Engineer: The target is a bacterial GatB/YqeY domain-containing protein, with this sequence: MSLRETIANDFKAAFKERKLLEKGVLSLLQAEIKNREIEIGKREEGLNDEEVVLLVQRAIKQRKDSMQQYADAGRAELAEAEESEISVLDKYLPEQLSEEVIEKEVRKVIEKFGAGAGDFGKVMGAAMSALKGKTDGDTVRKIVQKLLA

The starting minibinder is: RSREEIAAELLAQAEEALARTPAFQELFEEQKPGLRELGRRDPALFAHQIDRLFRAAGVPREEYRDALAELLQ

Computed backbone of the complex, before any changes:
Amino acid sequence: MSLRETIANDFKAAFKERKLLEKGVLSLLQAEIKNREIEIGKREEGLNDEEVVLLVQRAIKQRKDSMQQYADAGRAELAEAEESEISVLDKYLPEQLSEEVIEKEVRKVIEKFGAGAGDFGKVMGAAMSALKGKTDGDTVRKIVQKLLA
Amino acid sequence: RSREEIAAELLAQAEEALARTPAFQELFEEQKPGLRELGRRDPALFAHQIDRLFRAAGVPREEYRDALAELLQ
Repeated sequence: MSLRETIANDFKAAFKERKLLEKGVLSLLQAEIKNREIEIGKREEGLNDEEVVLLVQRAIKQRKDSMQQYADAGRAELAEAEESEISVLDKYLPEQLSEEVIEKEVRKVIEKFGAGAGDFGKVMGAAMSALKGKTDGDTVRKIVQKLLA
Repeated sequence: RSREEIAAELLAQAEEALARTPAFQELFEEQKPGLRELGRRDPALFAHQIDRLFRAAGVPREEYRDALAELLQ
């Protein structure tokens, strides 16, 4: 079952069960998916899982920015509301790998290419491709920097 | 202006901003009666909900920031 289909099913369940938090978050996410499909010409085939993950990450980032702004304004209750919405969205991200597992994958890439310090971009690109959607790029970058130092 | 009047204006602004985006317009029309009631009942929660719609649709925050701040006080 695709991530897009999982999101649609979860929305139907949230609507049926009157889970207002999930209903609100998922209805907006579905609109964002539809809008992206129109933008890139994929109305009929729909977005693949990687494309949906990017939208989920964007939606989380927008809410993190709002959460910080509400916290800075002394509106902790609104910051908590944003945090609750982020928790709903987190369910659609792949399980994030531990740094130990990421390090193992990066070491495999380095060994495969026989890479040294001058190969950062090459190793970074290959590692990100292998780990796409399973971790954030900043964590991968730090590990690549460490292992090629 | 009252908070109810500010909420009504933001709701009208959202309708205009989302008119060119069929996916968001459809969602907005479904949510509009509930948002109108929320603007009367709980302006701070309305501000939160409308901010989310504007941000998702790419409306520059400068266009509604002051109105939002008024509702959040």

Analyst: Every structure and every verdict on binding here comes from computation, not measurement.

Engineer: Claim: the R55E variant and the starting design are predicted to bind about equally. True or false?

Analyst: False; the variant is predicted to bind worse. In the binder's third helix, R55 forms a salt bridge with target D65, hydrogen-bonds to S66, and meets Q62 through packing and a backbone hydrogen bond. Glutamate may be repelled by D65, but the variant's placement is too uncertain to say which contacts survive.

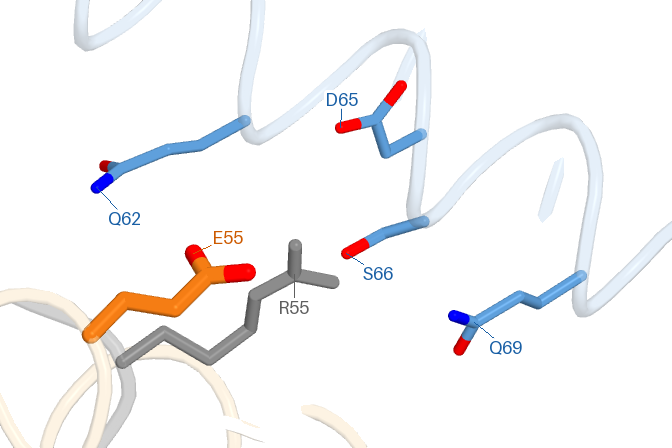
R55E beside target Q62, D65, S66 and Q69, with the old side chain gray, the new one orange and target residues blue. In every panel, a dashed line is a polar contact in that particular model; the discussion ignores those that don't recur across predictions.

Engineer: Does A23W improve predicted binding?

Analyst: No; it is neither better nor worse. A23, in the second helix, rests against target A31, K34 and N35. Tryptophan keeps the last two, while binder F24 loses target E32 and N35. Elsewhere, binder D42, A44 and A47 pick up contacts with target R75 or Y70, so gains may offset losses.

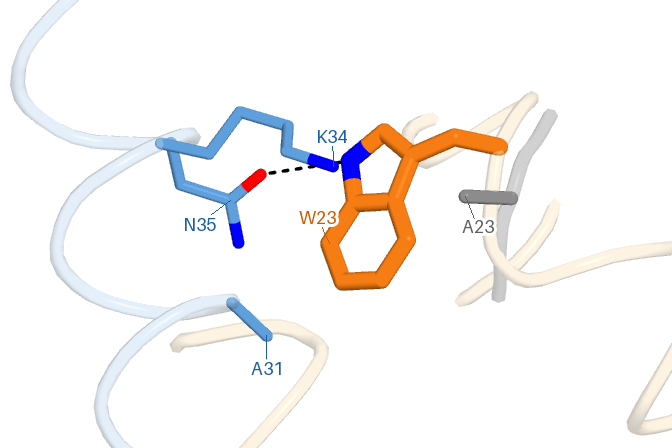
A23W near target A31, K34 and N35, with the old binder laid onto the new pose.

Engineer: Is R55N expected to bind less or more avidly than the starting design?

Analyst: More avidly, so it becomes the incumbent. Asparagine keeps the packing and backbone hydrogen bond with target Q62 but gives up D65 and S66. Binder R61 now lies against those two, and binder R52 gains a salt bridge with target E82. A compact, neutral side chain may leave its neighbors room to settle.

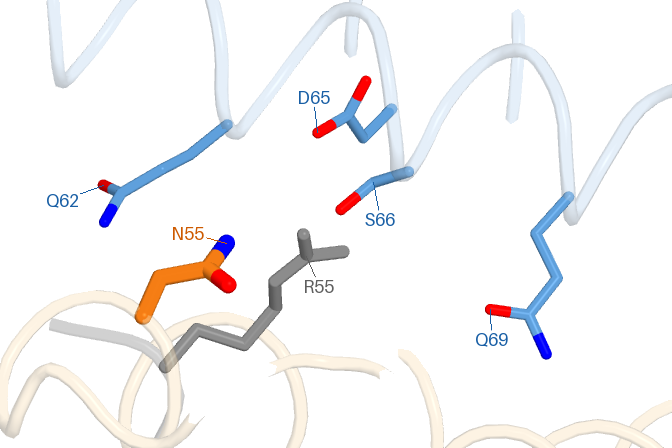
R55N with target Q62, D65, S66 and Q69.

Engineer: Claim: adding H48Y leaves predicted binding about the same. True or false?

Analyst: True, so the incumbent stays. H48, in the third helix, touches target Y70 and L78 and hydrogen-bonds to E82. Tyrosine keeps both packing partners, adds A81 and E82, and hydrogen-bonds to E85 instead. Either ring, with its hydrogen-bond donor, seems to suit this partly acidic patch.

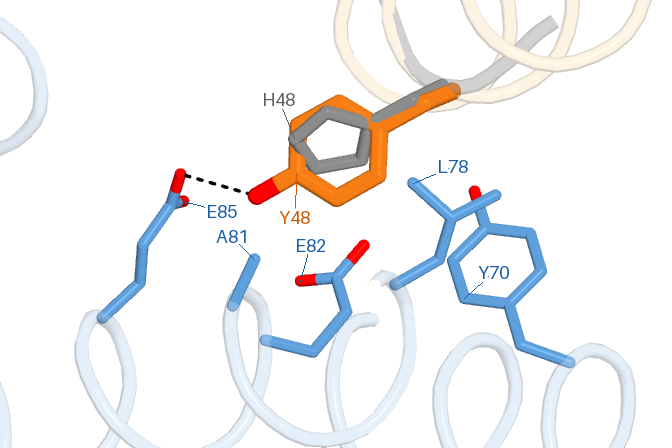
H48Y among target Y70, L78, A81, E82 and E85.

Engineer: Does F24I represent an improvement?

Analyst: Yes, a large predicted improvement, and it is carried forward. F24, in the second helix, contacts target L28, A31, E32 and N35; isoleucine touches only A31 and E32. However, binder L27 gains packing against target L28, and binder N55 a backbone hydrogen bond to target R58. The smaller hydrophobic side chain plausibly lets the helices seat better.

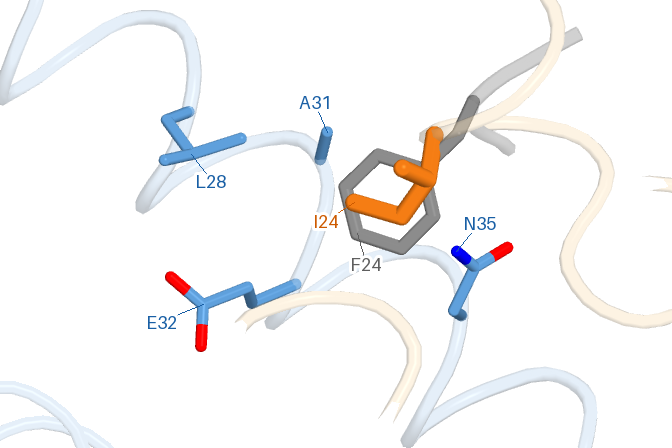
F24I facing target L28, A31, E32 and N35.

Engineer: Is Q13I predicted to bind less or more avidly than the incumbent?

Analyst: Less avidly. Position 13, in the first helix, has no stable contact with the target as either glutamine or isoleucine. Elsewhere, binder H48 loses target Y70 and binder D51 approaches the like-charged target E82. Any effect is presumably indirect, and the contacts do not establish its cause.

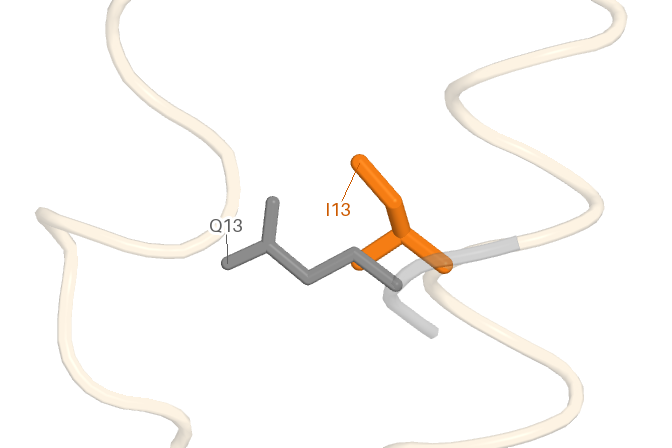
Q13I, with no target residue close enough to draw.

Engineer: Claim: E63R and the incumbent bind about equally in the predictions. True or false?

Analyst: True. Neither side chain at this fourth-helix position engages the target consistently, which probably explains why even a charge reversal is tolerated. The incumbent stays.

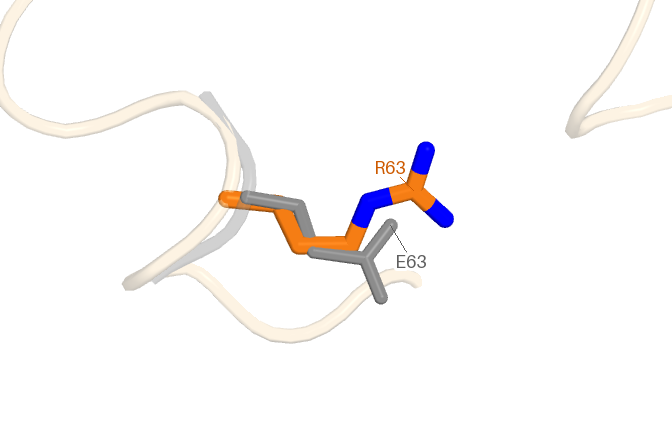
E63R, with no target residue near enough to show.

Engineer: Is L72D an improvement?

Analyst: No, a large predicted regression. Near the end of the fourth helix, L72 nestles against target Y70, A73 and R75, with a backbone hydrogen bond to R75. Aspartate trades all that for a salt bridge with R75, and binder D51 loses its hydrogen bond to target Y70. A probably exposed ion pair seems a poor substitute for hydrophobic packing.

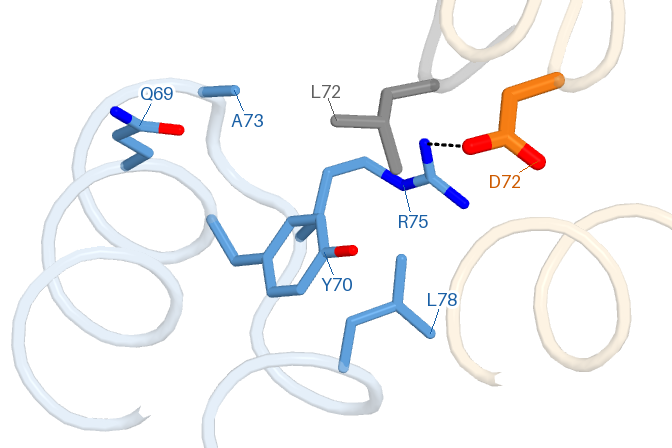
L72D beside target Q69, Y70, A73, R75 and L78.

Engineer: Would L53P bind less or more avidly?

Analyst: Far less avidly, by prediction. L53 only grazes target L28, and proline makes no lasting contact. Proline lacks the backbone amide hydrogen a helix needs, so it likely distorts the third helix, which carries much of the interface. Binder R52 also loses its hydrogen bond to target S66, and binder L72 its packing against target R75.

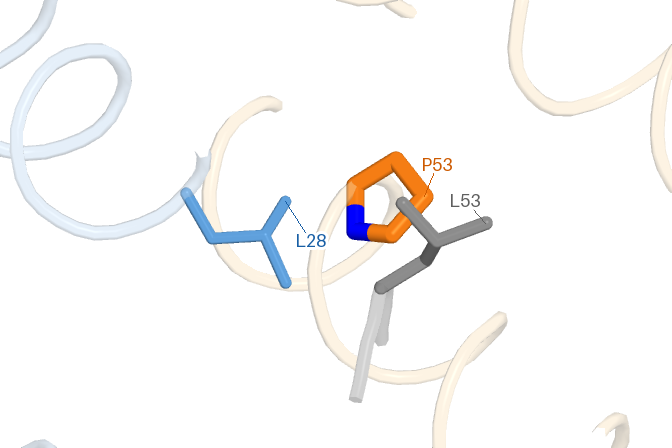
L53P near target L28.

Engineer: Claim: R52A is expected to match the incumbent. True or false?

Analyst: True, and it is not kept. R52, in the third helix, lies against target L28 and R63, hydrogen-bonds to S66 and forms salt bridges with E82 and E85. Alanine merely brushes L28. Arginine also puts positive charge beside target R63, so repulsion and the cost of shedding water may cancel what its polar contacts offer.

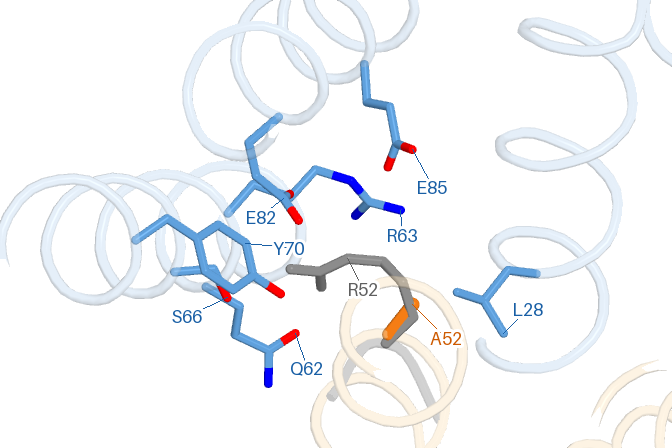
R52A with target L28, R63, S66, E82 and E85 among the residues drawn.

Engineer: Does L68A improve matters?

Analyst: No, predicted binding falls sharply. L68, in the fourth helix, has only a glancing contact with target Q69, which alanine loses. That seems too little to explain the fall. Leucine may instead support the binder's own fold, consistent with binder D51 and R52 losing hydrogen bonds to target Y70 and S66, respectively.

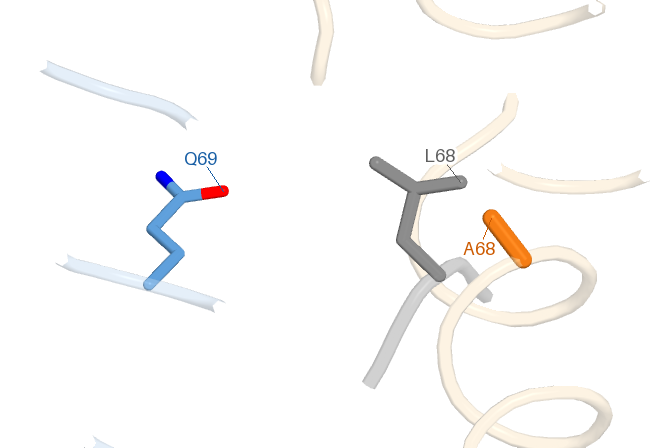
L68A near target Q69.

Engineer: Is I24Y expected to bind less or more avidly?

Analyst: Much less avidly. Tyrosine keeps isoleucine's contacts with target A31 and E32 and adds N35, but binder R52 and N55 both lose hydrogen bonds to target S66. Together with the phenylalanine result, this suggests that an aromatic ring is too bulky here for the rest of the interface to seat well.

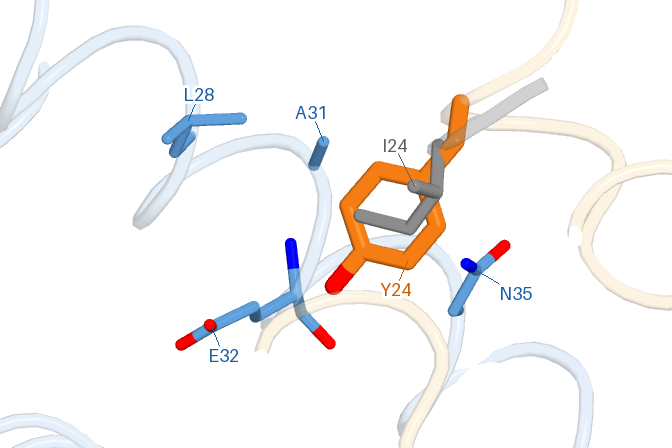
I24Y facing target L28, A31, E32 and N35.

Engineer: Claim: T21V and the incumbent have about equal predicted affinity. True or false?

Analyst: False; the variant is predicted to be weaker. Both side chains, in the loop before the second helix, just skim target N35. Valine has a similar shape but lacks the hydroxyl, which might stabilize the start of that helix. Binder N55 also loses its backbone hydrogen bond to target R58, though the cause is uncertain.

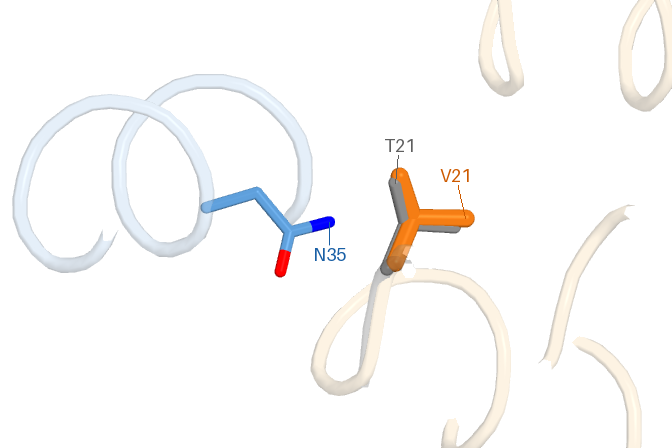
T21V next to target N35.

Engineer: Does L72F represent an improvement?

Analyst: No, a large regression in predicted binding. Phenylalanine retains target Y70 and the backbone hydrogen bond to R75, but exchanges packing against A73 and R75 for L78. Since aspartate also fares badly, the site seems to need leucine's shape as well as its hydrophobicity.

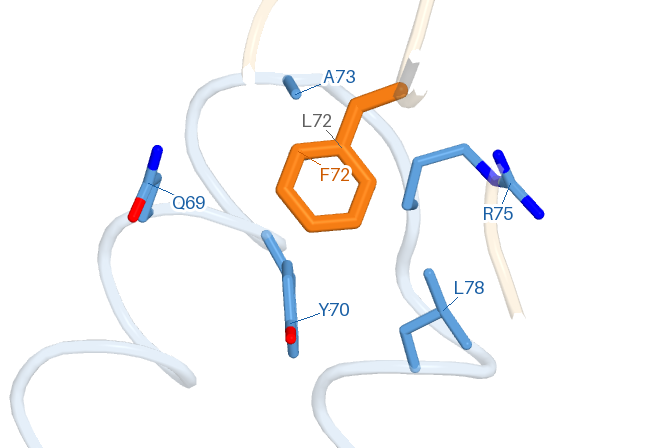
L72F beside target Q69, Y70, A73, R75 and L78.

Engineer: Would Q13I/D51N/R52L bind less or more avidly?

Analyst: More avidly in the predictions, so all three replacements enter the incumbent. I13 stays clear of the target. In the third helix, N51 keeps aspartate's hydrogen bonds to target S66 and Y70 without the charge. L52 gives up arginine's polar contacts and target L28, but still lies against R63, now without repulsion. Binder A44 gains target L78, while binder R61 loses hydrogen bonds to target S66 and Q69.

Neutralizing 51 and 52 together may suit a surface bearing both charges. No single replacement can take the credit, though, and Q13I alone was unfavorable.

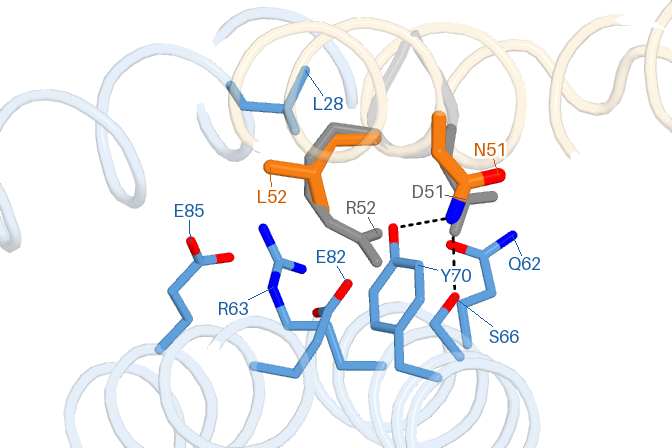
D51N and R52L with target R63, S66, Y70, E82 and E85 among the residues drawn.

Engineer: Claim: H48R/N51D/A56L is predicted to bind about as well as the incumbent. True or false?

Analyst: False; it is predicted to bind far worse. R48 turns histidine's hydrogen bonds with target E82 and E85 into salt bridges and adds packing against Y70 and A81. D51 keeps the bonds to target S66 and Y70 but restores a charge. A56, also in the third helix, fits against target L28 and E32; leucine retains only E32, which binder I24 loses. Crowding at 56 is plausible, but the three effects cannot be separated.

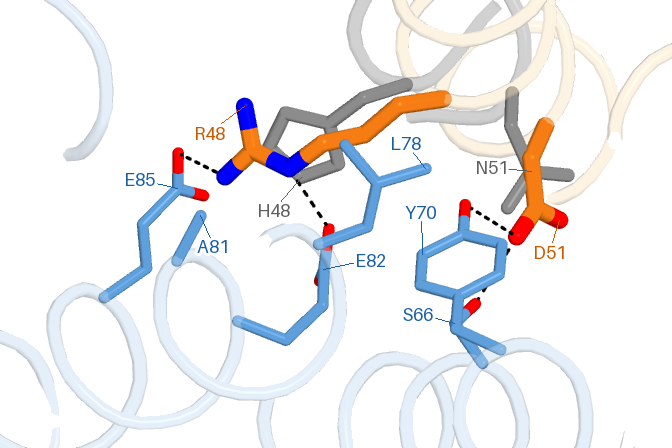
H48R and N51D with target S66, Y70, L78, A81, E82 and E85.

Engineer: Is N55Y an improvement?

Analyst: No, it is predicted to be much weaker. N55 makes backbone hydrogen bonds with target R58 and Q62 and rests against Q62. Tyrosine leans on both residues but loses both bonds, perhaps because its ring holds the helix away. Asparagine, the smallest side chain tried here, fares better than arginine, glutamate or tyrosine.

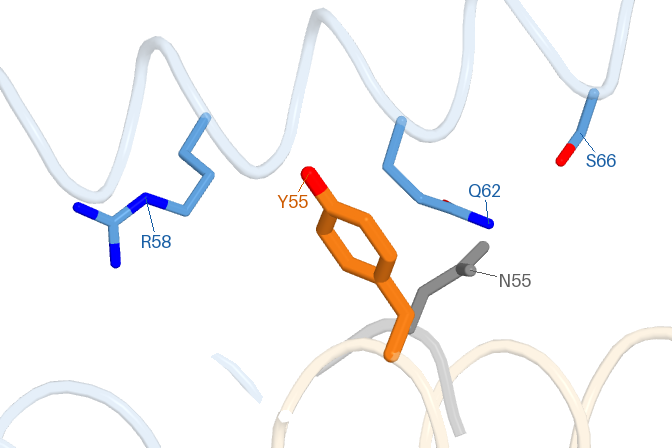
N55Y beside target R58, Q62 and S66.

Engineer: Is H48V expected to bind less or more avidly?

Analyst: Far less avidly. Histidine hydrogen-bonds to target E82 and E85 and packs against E82. Valine holds no steady contact, and the binder shifts on the target. Given that tyrosine was tolerated earlier, this position probably needs reach and a hydrogen-bond donor, and valine has neither.

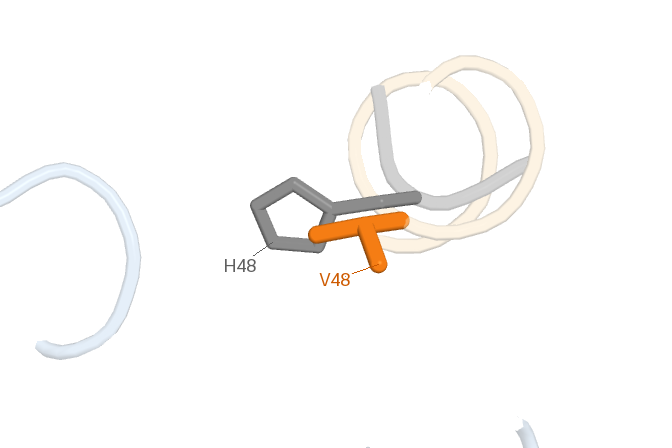
H48V, with the old binder laid onto the new pose and no target residue close enough to draw.

Engineer: Which design comes out best overall?

Analyst: The one carrying Q13I/F24I/D51N/R52L/R55N, which has a confidently modelled interface and is predicted to bind far better than the start. Its sequence is: RSREEIAAELLAIAEEALARTPAIQELFEEQKPGLRELGRRDPALFAHQINLLFNAAGVPREEYRDALAELLQ

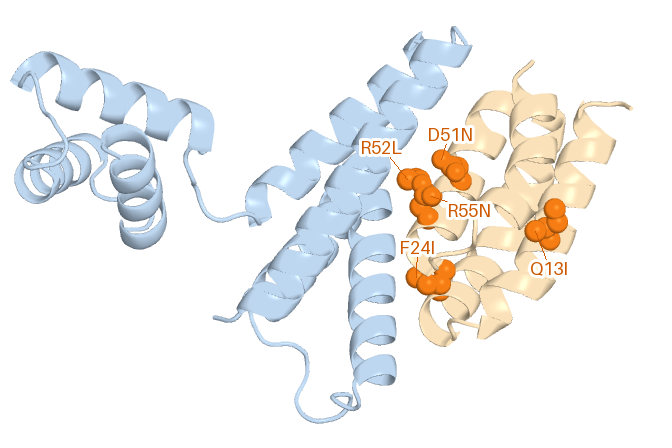
The final complex, with the target pale blue, the binder pale orange and side chains that differ from the start as orange spheres.

Engineer: What does this target want from a binder?

Analyst: Against the target helix running through S27 to N35, the predictions favor modest hydrophobic side chains: isoleucine rather than an aromatic at binder position 24, alongside A23, L27 and A56. On the binder's third helix, they favor a donor such as histidine or tyrosine at 48 for target E82 or E85, and compact asparagine at 55 by target R58 and Q62. Neutral N51, bonding to target S66 and Y70, and L52, against target R63, are supported only within a combined change. Leucine is preferred at binder 72, by target Y70 and R75.

The predictions also favor keeping binder T21, L53 and L68, although they make little contact. They argue against proline in the third helix, valine at 48, aromatics at 24, 55 or 72, and acids at 55 or 72. Extra contacts or salt bridges are no reliable gain in these models, and fit appears to matter more.